# Side-chain swaps in a nanobody against a DUF4326 protein

A glutamate on a helix of the target, a DUF4326 domain-containing protein from Hyphomicrobiales, hydrogen-bonds directly to the backbone of this nanobody's CDR3 loop.

Target sequence: MTKPVRIQLLRKRGFRLEEASLAANGLLAMNVARPGRWGNPWKVKVRGRFHDTNAAAWAGAHDQEINYPFHRTQADAARRAAECYESALCEGRLTRVKIEEVTELRGSNLACWCSLDMPCHADVLLRLANPETIEDVHG

Starting nanobody: QVQLQESGGGLVQAGGSLRLSCKASGIIFSEFIFTWYRQAPGKERELVALIVNENGPTTVDSVKGRFTISRDNVQNTVYLEMNNLKPEDTAVYYCNAGRIILKLTYWGQGTQVTVSS

That glutamate is E86, and its partners are binder I100 and I101. Numbering runs sequentially along each chain, not by an antibody scheme. All structures and binding outcomes here come from computation, not measurement. Each mutant is made from the template, meaning the best design so far, and compared with it.

## T58A, I101L and T105N

The T58A, I101L, T105N mutant is built from the starting template and is predicted to be by far the weaker binder. In the template, binder T58 rests on target I99, T105 grazes target D136, and I101 lies against target R79, A82, E83 and V124. The mutant has no reliable pose, and no single swap can be blamed.

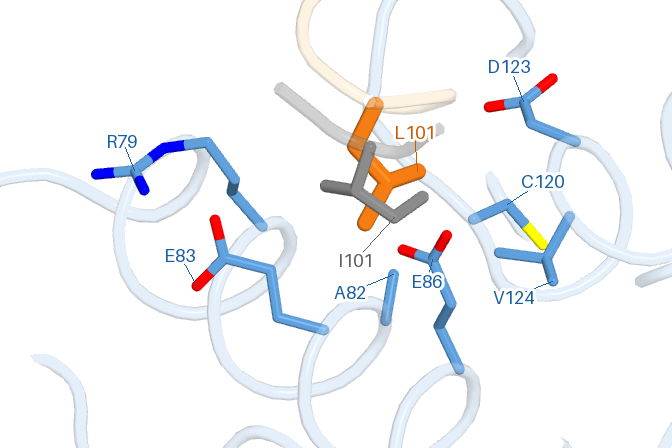
I101L near target R79, E83 and V124, with the old side chain gray, the new one orange and target residues blue. These views use one predicted model apiece and draw its polar contacts as dashes; the discussion ignores those that don't recur across predictions.

## N96D

N96D is worth a look, because it greatly improves predicted binding. This CDR3 asparagine has no steady partner, whereas the aspartate touches and hydrogen-bonds to target H138, plausibly because a carboxylate is the better acceptor. Binder Y37 and W107 also gain contact with that histidine, and binder S30 gains a hydrogen bond to target E91. The mutant becomes the template.

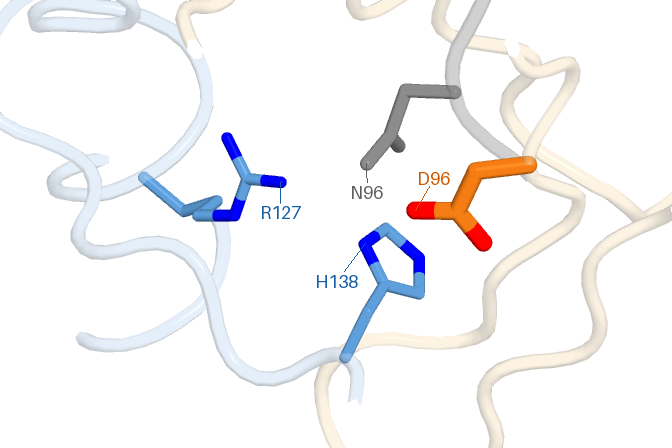
N96D with target R127 and H138.

## N55K

Predicted affinity (N55K): a decline from the template. Both side chains at this CDR2 position only brush target I99 and E100, and the lysine forms no salt bridge. The contacts do not explain the loss, and N55 stays.

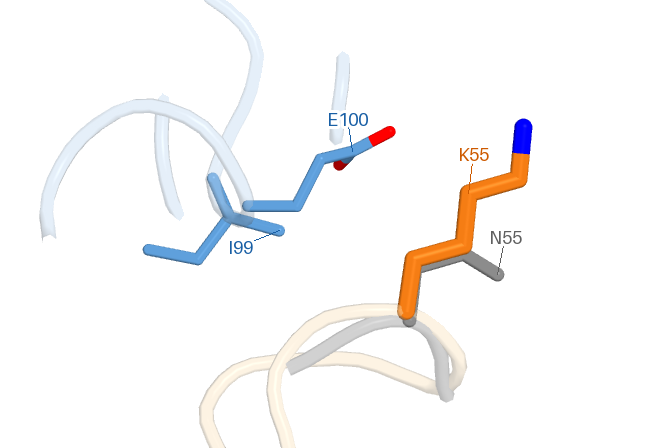
N55K with target I99 and E100.

## S30K

Think of S30K as a neutral swap for predicted binding. The CDR1 serine hydrogen-bonds to target E91, while the lysine merely skims target C90 and E91. Either that bond matters little or general charge attraction makes up for it. The template keeps S30.

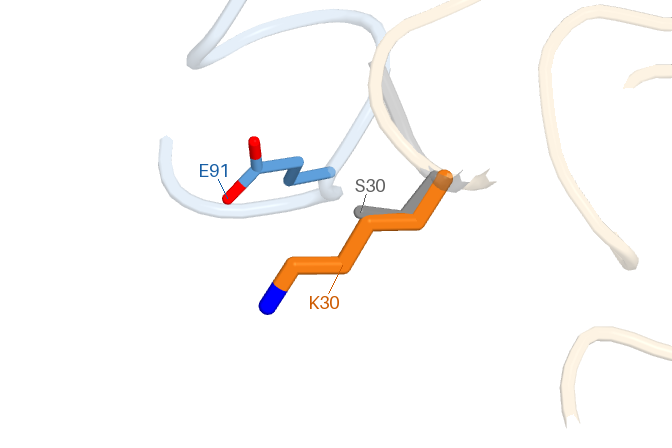
S30K with target E91.

## I100Y

Built from the template, the I100Y mutant is predicted to bind far more weakly. Binder I100 nests among target E86, V124, R127 and L128, with its backbone bonded to the glutamate. Tyrosine yields no trustworthy pose, suggesting that this spot suits a compact aliphatic group better than a large ring. I100 stays.

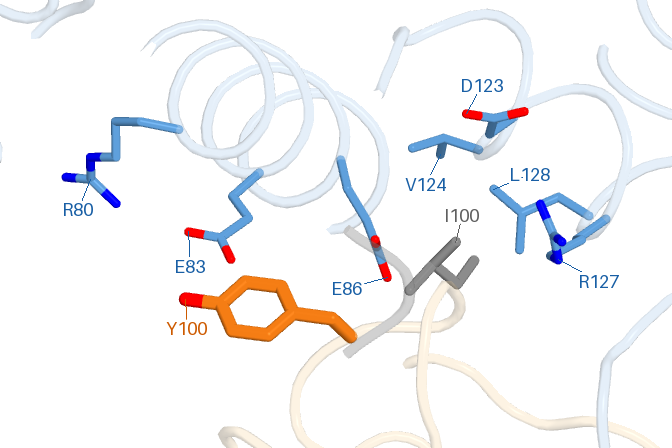
I100Y with target E86, V124, R127 and L128.

## E31Q and I101L

The E31Q, I101L pair is worth a look, because it hardly moves predicted binding. Binder E31 sits near the like-charged target E91, whereas glutamine hydrogen-bonds to it and touches target S87. Binder L101 keeps the backbone bond to target E86 and trades target R79 for D123, while binder R99 gains contact with the same glutamate. Leucine seems tolerable here, although a gain and a loss could be cancelling. Neither swap is kept.

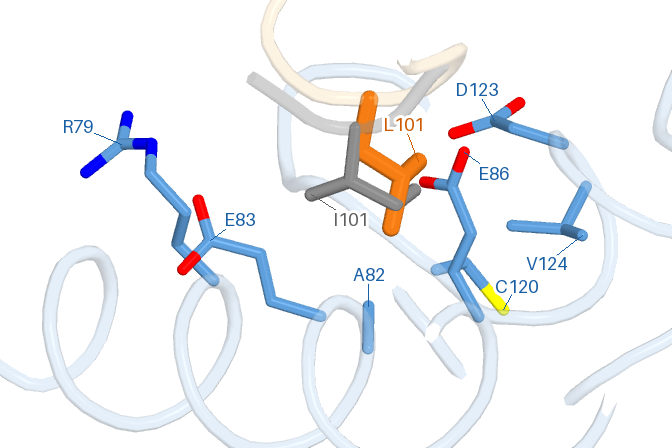
I101L with target A82, E83, E86, D123 and V124.

## T35F, N53L and L102F

Predicted affinity (T35F, N53L, L102F): a steep decline from the template. Binder T35 has no steady contact, N53 hydrogen-bonds to the backbone of target C90, and L102 leans on target E83. A leucine side chain cannot supply the asparagine's bond, but with three swaps and no dependable pose, that is only a candidate cause. All are dropped.

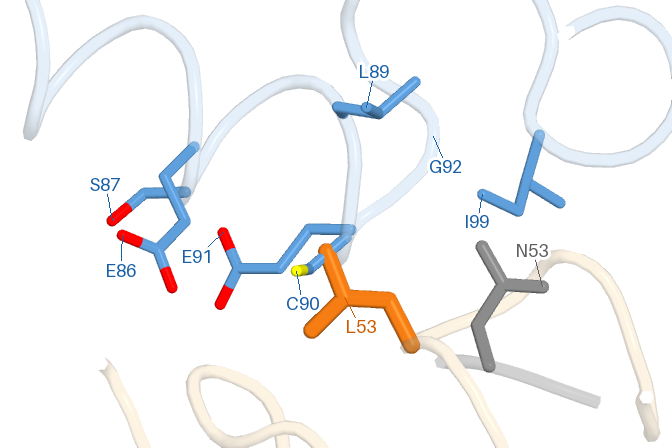
N53L laid onto the earlier design's pose, near target L89, C90 and E91.

## I100M and I101Y

Think of I100M with I101Y as a large downgrade to predicted binding. Both binder isoleucines cover target V124 and present their backbone to target E86. A flexible methionine and a bulky tyrosine may spoil that close fit, though the mutant cannot be placed with confidence. The template stands.

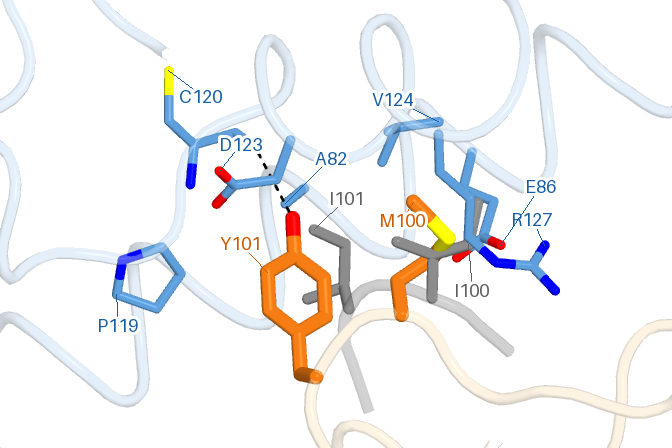
I100M and I101Y with target A82, E86, V124 and R127.

## E31R and F32T

The E31R, F32T mutant is built from the template and is predicted to be the stronger binder. Where binder E31 faces a like charge, arginine forms salt bridges with target E65 and E91 and touches target S87, despite the nearby positive target R93. Binder position 32 has no steady contact before or after. Charge reversal is the likelier cause, though it is not tested alone. Both swaps enter the template.

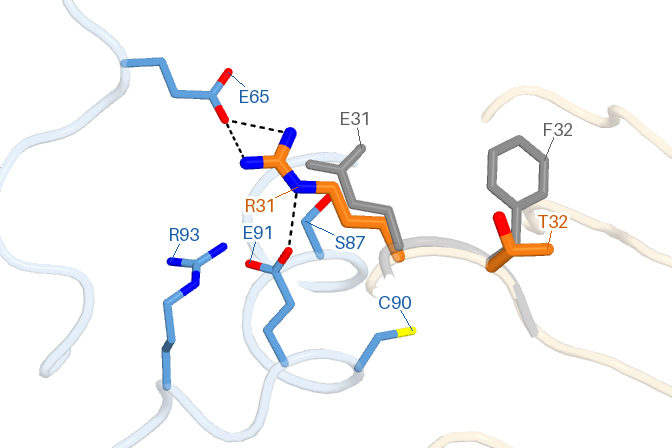
E31R and F32T with target E65, S87, E91 and R93.

## D96S, I100H and L102M

The D96S, I100H, L102M set is worth a look, because it severely impairs predicted binding. In the template, binder D96 touches target H138, L102 touches target E83, and I100 fills the space by target V124 and L128. No convincing pose emerges. A polar ring replacing I100 is a natural suspect, echoing the tyrosine result, but its effect is not isolated. Nothing is kept.

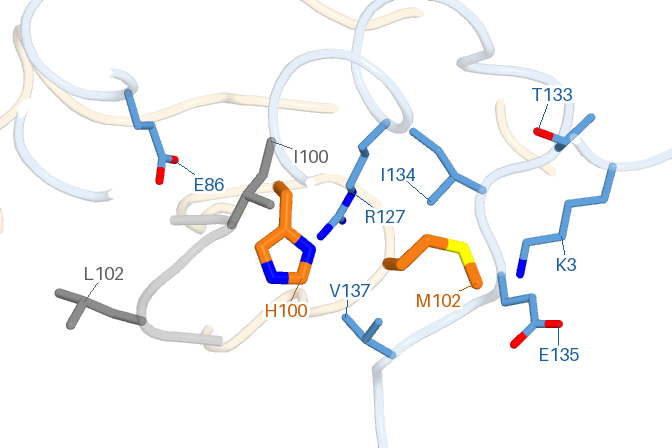
I100H and L102M laid onto the earlier design's pose, with target E86, R127 and I134.

## S30D, V52Y and I101M

Predicted affinity (S30D, V52Y, I101M): a sharp fall from the template. Binder S30 bonds to target E91, V52 sits against target C90, I99 and L128, and I101 covers target A82 and V124. Charge repulsion or crowding could each contribute, but the mutant's placement is too uncertain to tell. The template is unchanged.

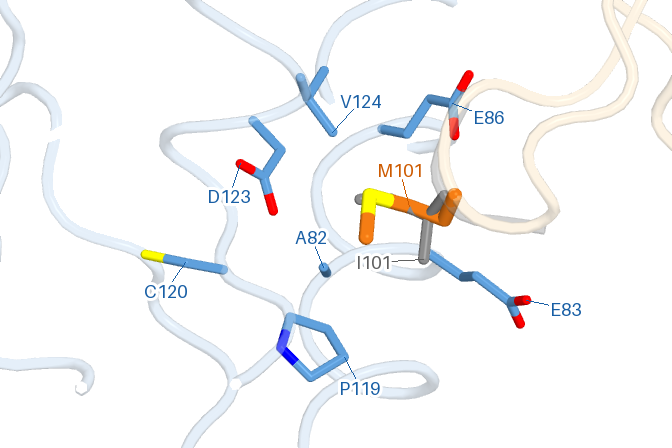
I101M with target A82, E83, E86 and V124.

## S30D

Think of S30D alone as a major downgrade to predicted binding. The serine's bond to target E91 disappears, the aspartate finds no steady partner, and the pose shifts. Binder R31 leaves target S87 and E91, and binder I33 exchanges target L128 for E86. Binder Y37 and E44 pick up target P131 and R106, respectively. Since lysine loses the same bond harmlessly, repulsion from target E91 is the likely problem. S30 stays.

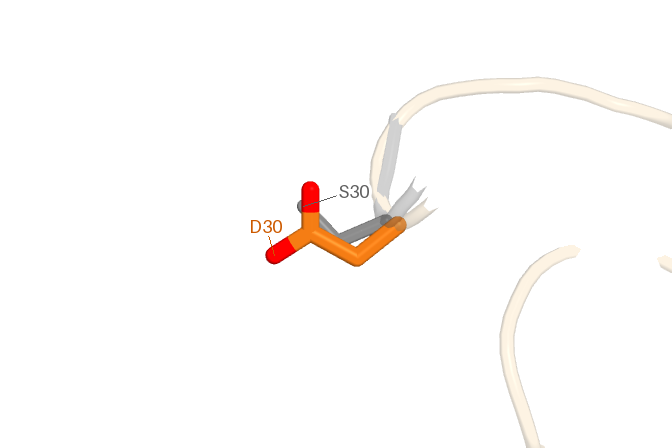
S30D, with the old binder laid onto the new pose and no target residue near enough to draw.

## L50F and L102H

Made from the template, the L50F, L102H mutant is predicted to be the weaker binder. The phenylalanine keeps the leucine's contact with target L128 and adds target P131. The histidine keeps target E83 and adds target R79. These extra contacts leave the decline unexplained, and neither swap is retained.

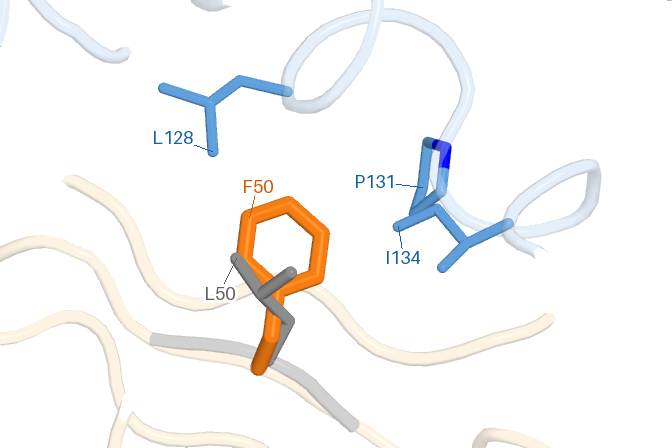
L50F with target L128, P131 and I134.

## T58I, D96N and G98F

The T58I, D96N, G98F set is worth a look, because it improves predicted binding. Binder T58 only grazes target P131, while isoleucine settles against it. Binder F98 lightly touches target I134, where glycine has no steady contact. Restoring N96 gives up target H138. Also lost are binder R45's salt bridge to target D136 and binder T105's contact with target V137.

Better nonpolar coverage of this target loop may outweigh the losses, though no swap earns individual credit. The mutant becomes the template.

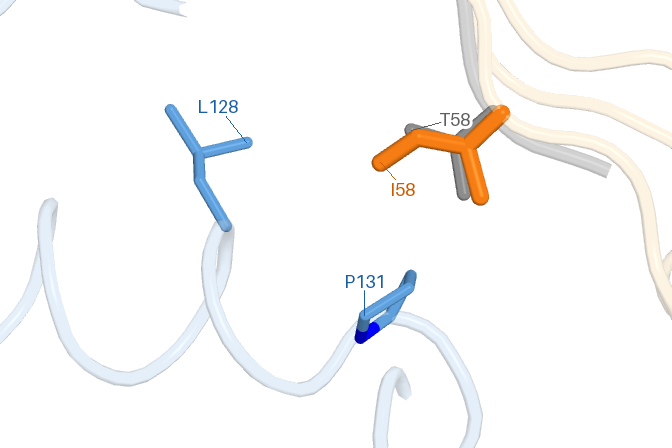
T58I with target L128 and P131.

## L102M

Predicted affinity (L102M): no real departure from the template. Methionine rests on target E83 as leucine does, although binder R99 loses its salt bridge to that glutamate. Either nonpolar side chain seems adequate, and L102 stays.

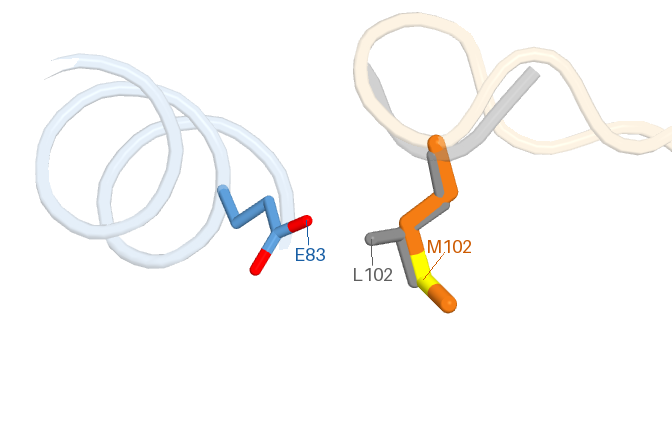
L102M with target E83.

## R31H and I101K

Think of R31H with I101K as a heavy downgrade to predicted binding. Histidine, shorter and mostly neutral, is unlikely to reproduce the arginine's salt bridges to target E65 and E91. Lysine brings a charge to the spot beside nonpolar target A82 and V124. Without a credible pose, both explanations remain inferences. The template stands.

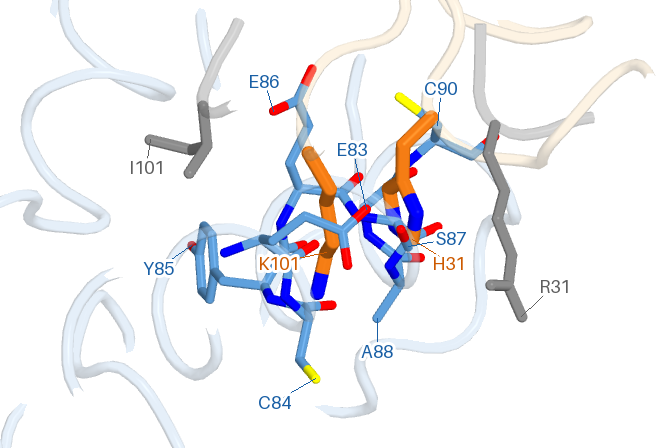
I101K and R31H laid onto the earlier design's pose, along target E83 to C90.

## F98V and L102F

The F98V, L102F mutant is built from the template and is predicted to be neither clearly stronger nor weaker. Valine contacts target I134 and V137, where binder F98 only brushes the former, and F102 stays on target E83. Binder Y37 gains a bond to the backbone of target E135, and binder L50 reaches target I134. Perhaps offsetting this, binder R31 loses target E65 and binder R99 loses its bond to target S87. Neither swap is adopted.

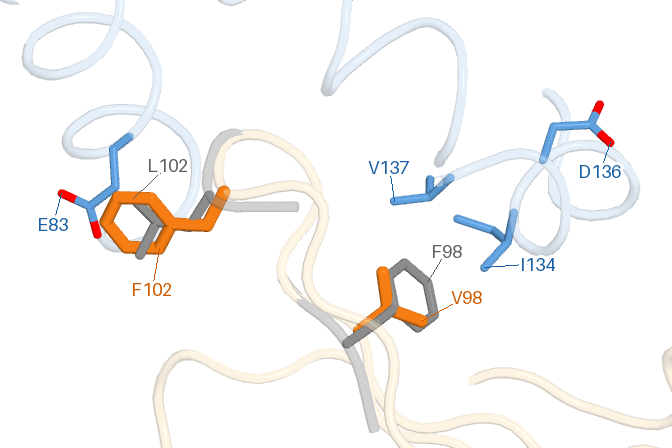
F98V and L102F with target E83, I134 and V137.

## I33V, L50I and L102E

The I33V, L50I, L102E set is worth a look, because it impairs predicted binding. The shorter binder V33 keeps target L128 but loses target C90. Binder I50 settles on target P131 as binder I58 leaves it. The new glutamate still touches target E83 but puts negative charge near both it and target E86, and binder R99 loses its salt bridge there. Repulsion plausibly contributes, alongside the lost packing. None is carried forward.

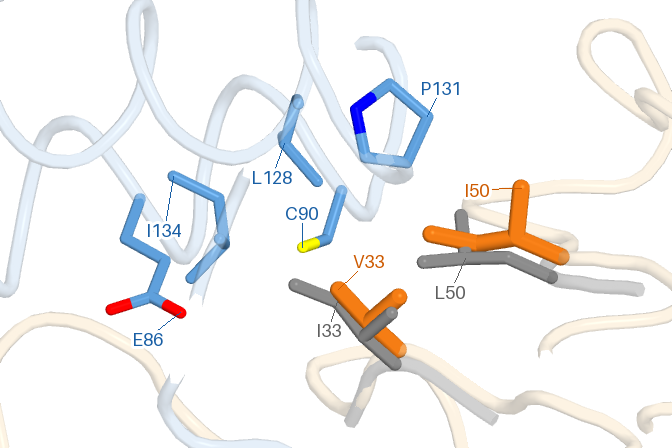
I33V and L50I with target C90, L128 and P131.

## The best design and what the target favors

Best design: QVQLQESGGGLVQAGGSLRLSCKASGIIFSRTIFTWYRQAPGKERELVALIVNENGPITVDSVKGRFTISRDNVQNTVYLEMNNLKPEDTAVYYCNAFRIILKLTYWGQGTQVTVSS

It carries E31R, F32T, T58I and G98F, with position 96 back to asparagine. Its modelled interface is confident, and it is predicted to bind far better than the starting nanobody.

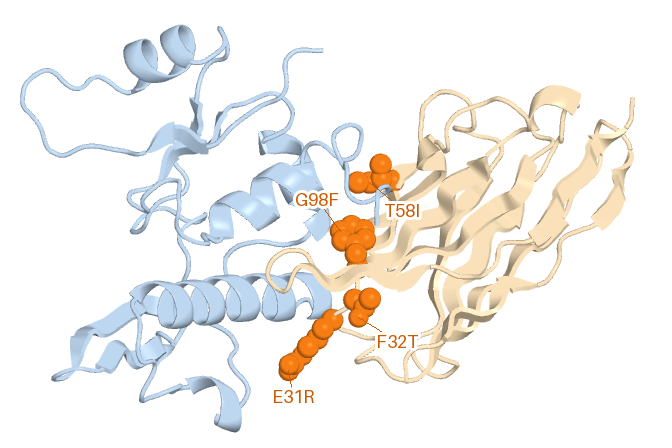
The whole final complex, with the target pale blue, the binder pale orange and the side chains changed from the start as orange spheres.

The predictions favor branched aliphatic residues at binder positions 100 and 101, covering target V124 while their backbone bonds to target E86. Every mutant replacing I100 fares far worse, although only tyrosine is tested alone. At 101, only leucine appears in a mutant that holds level. Binder position 102 is more forgiving, accepting methionine and, alongside F98V, phenylalanine.

Around this core, the predictions favor positive or hydrogen-bonding side chains facing the target's glutamates: binder R31 toward target E65 and E91, binder S30 toward target E91, and binder R99 toward target E83. Binder N53 bonds to the backbone of target L89 and C90. Nonpolar binder I33 and V52 cover target C90 and L128, while binder L47 and I58 cover target P131. Aspartate at binder position 96 helps greatly in the starting background, but the best design does without it.

The predictions argue against an acid at binder position 30 and a ring at 100. Less certainly, because the evidence comes from combined swaps, they also disfavor an acid at 31 or 102 and a bulky or charged side chain at 101.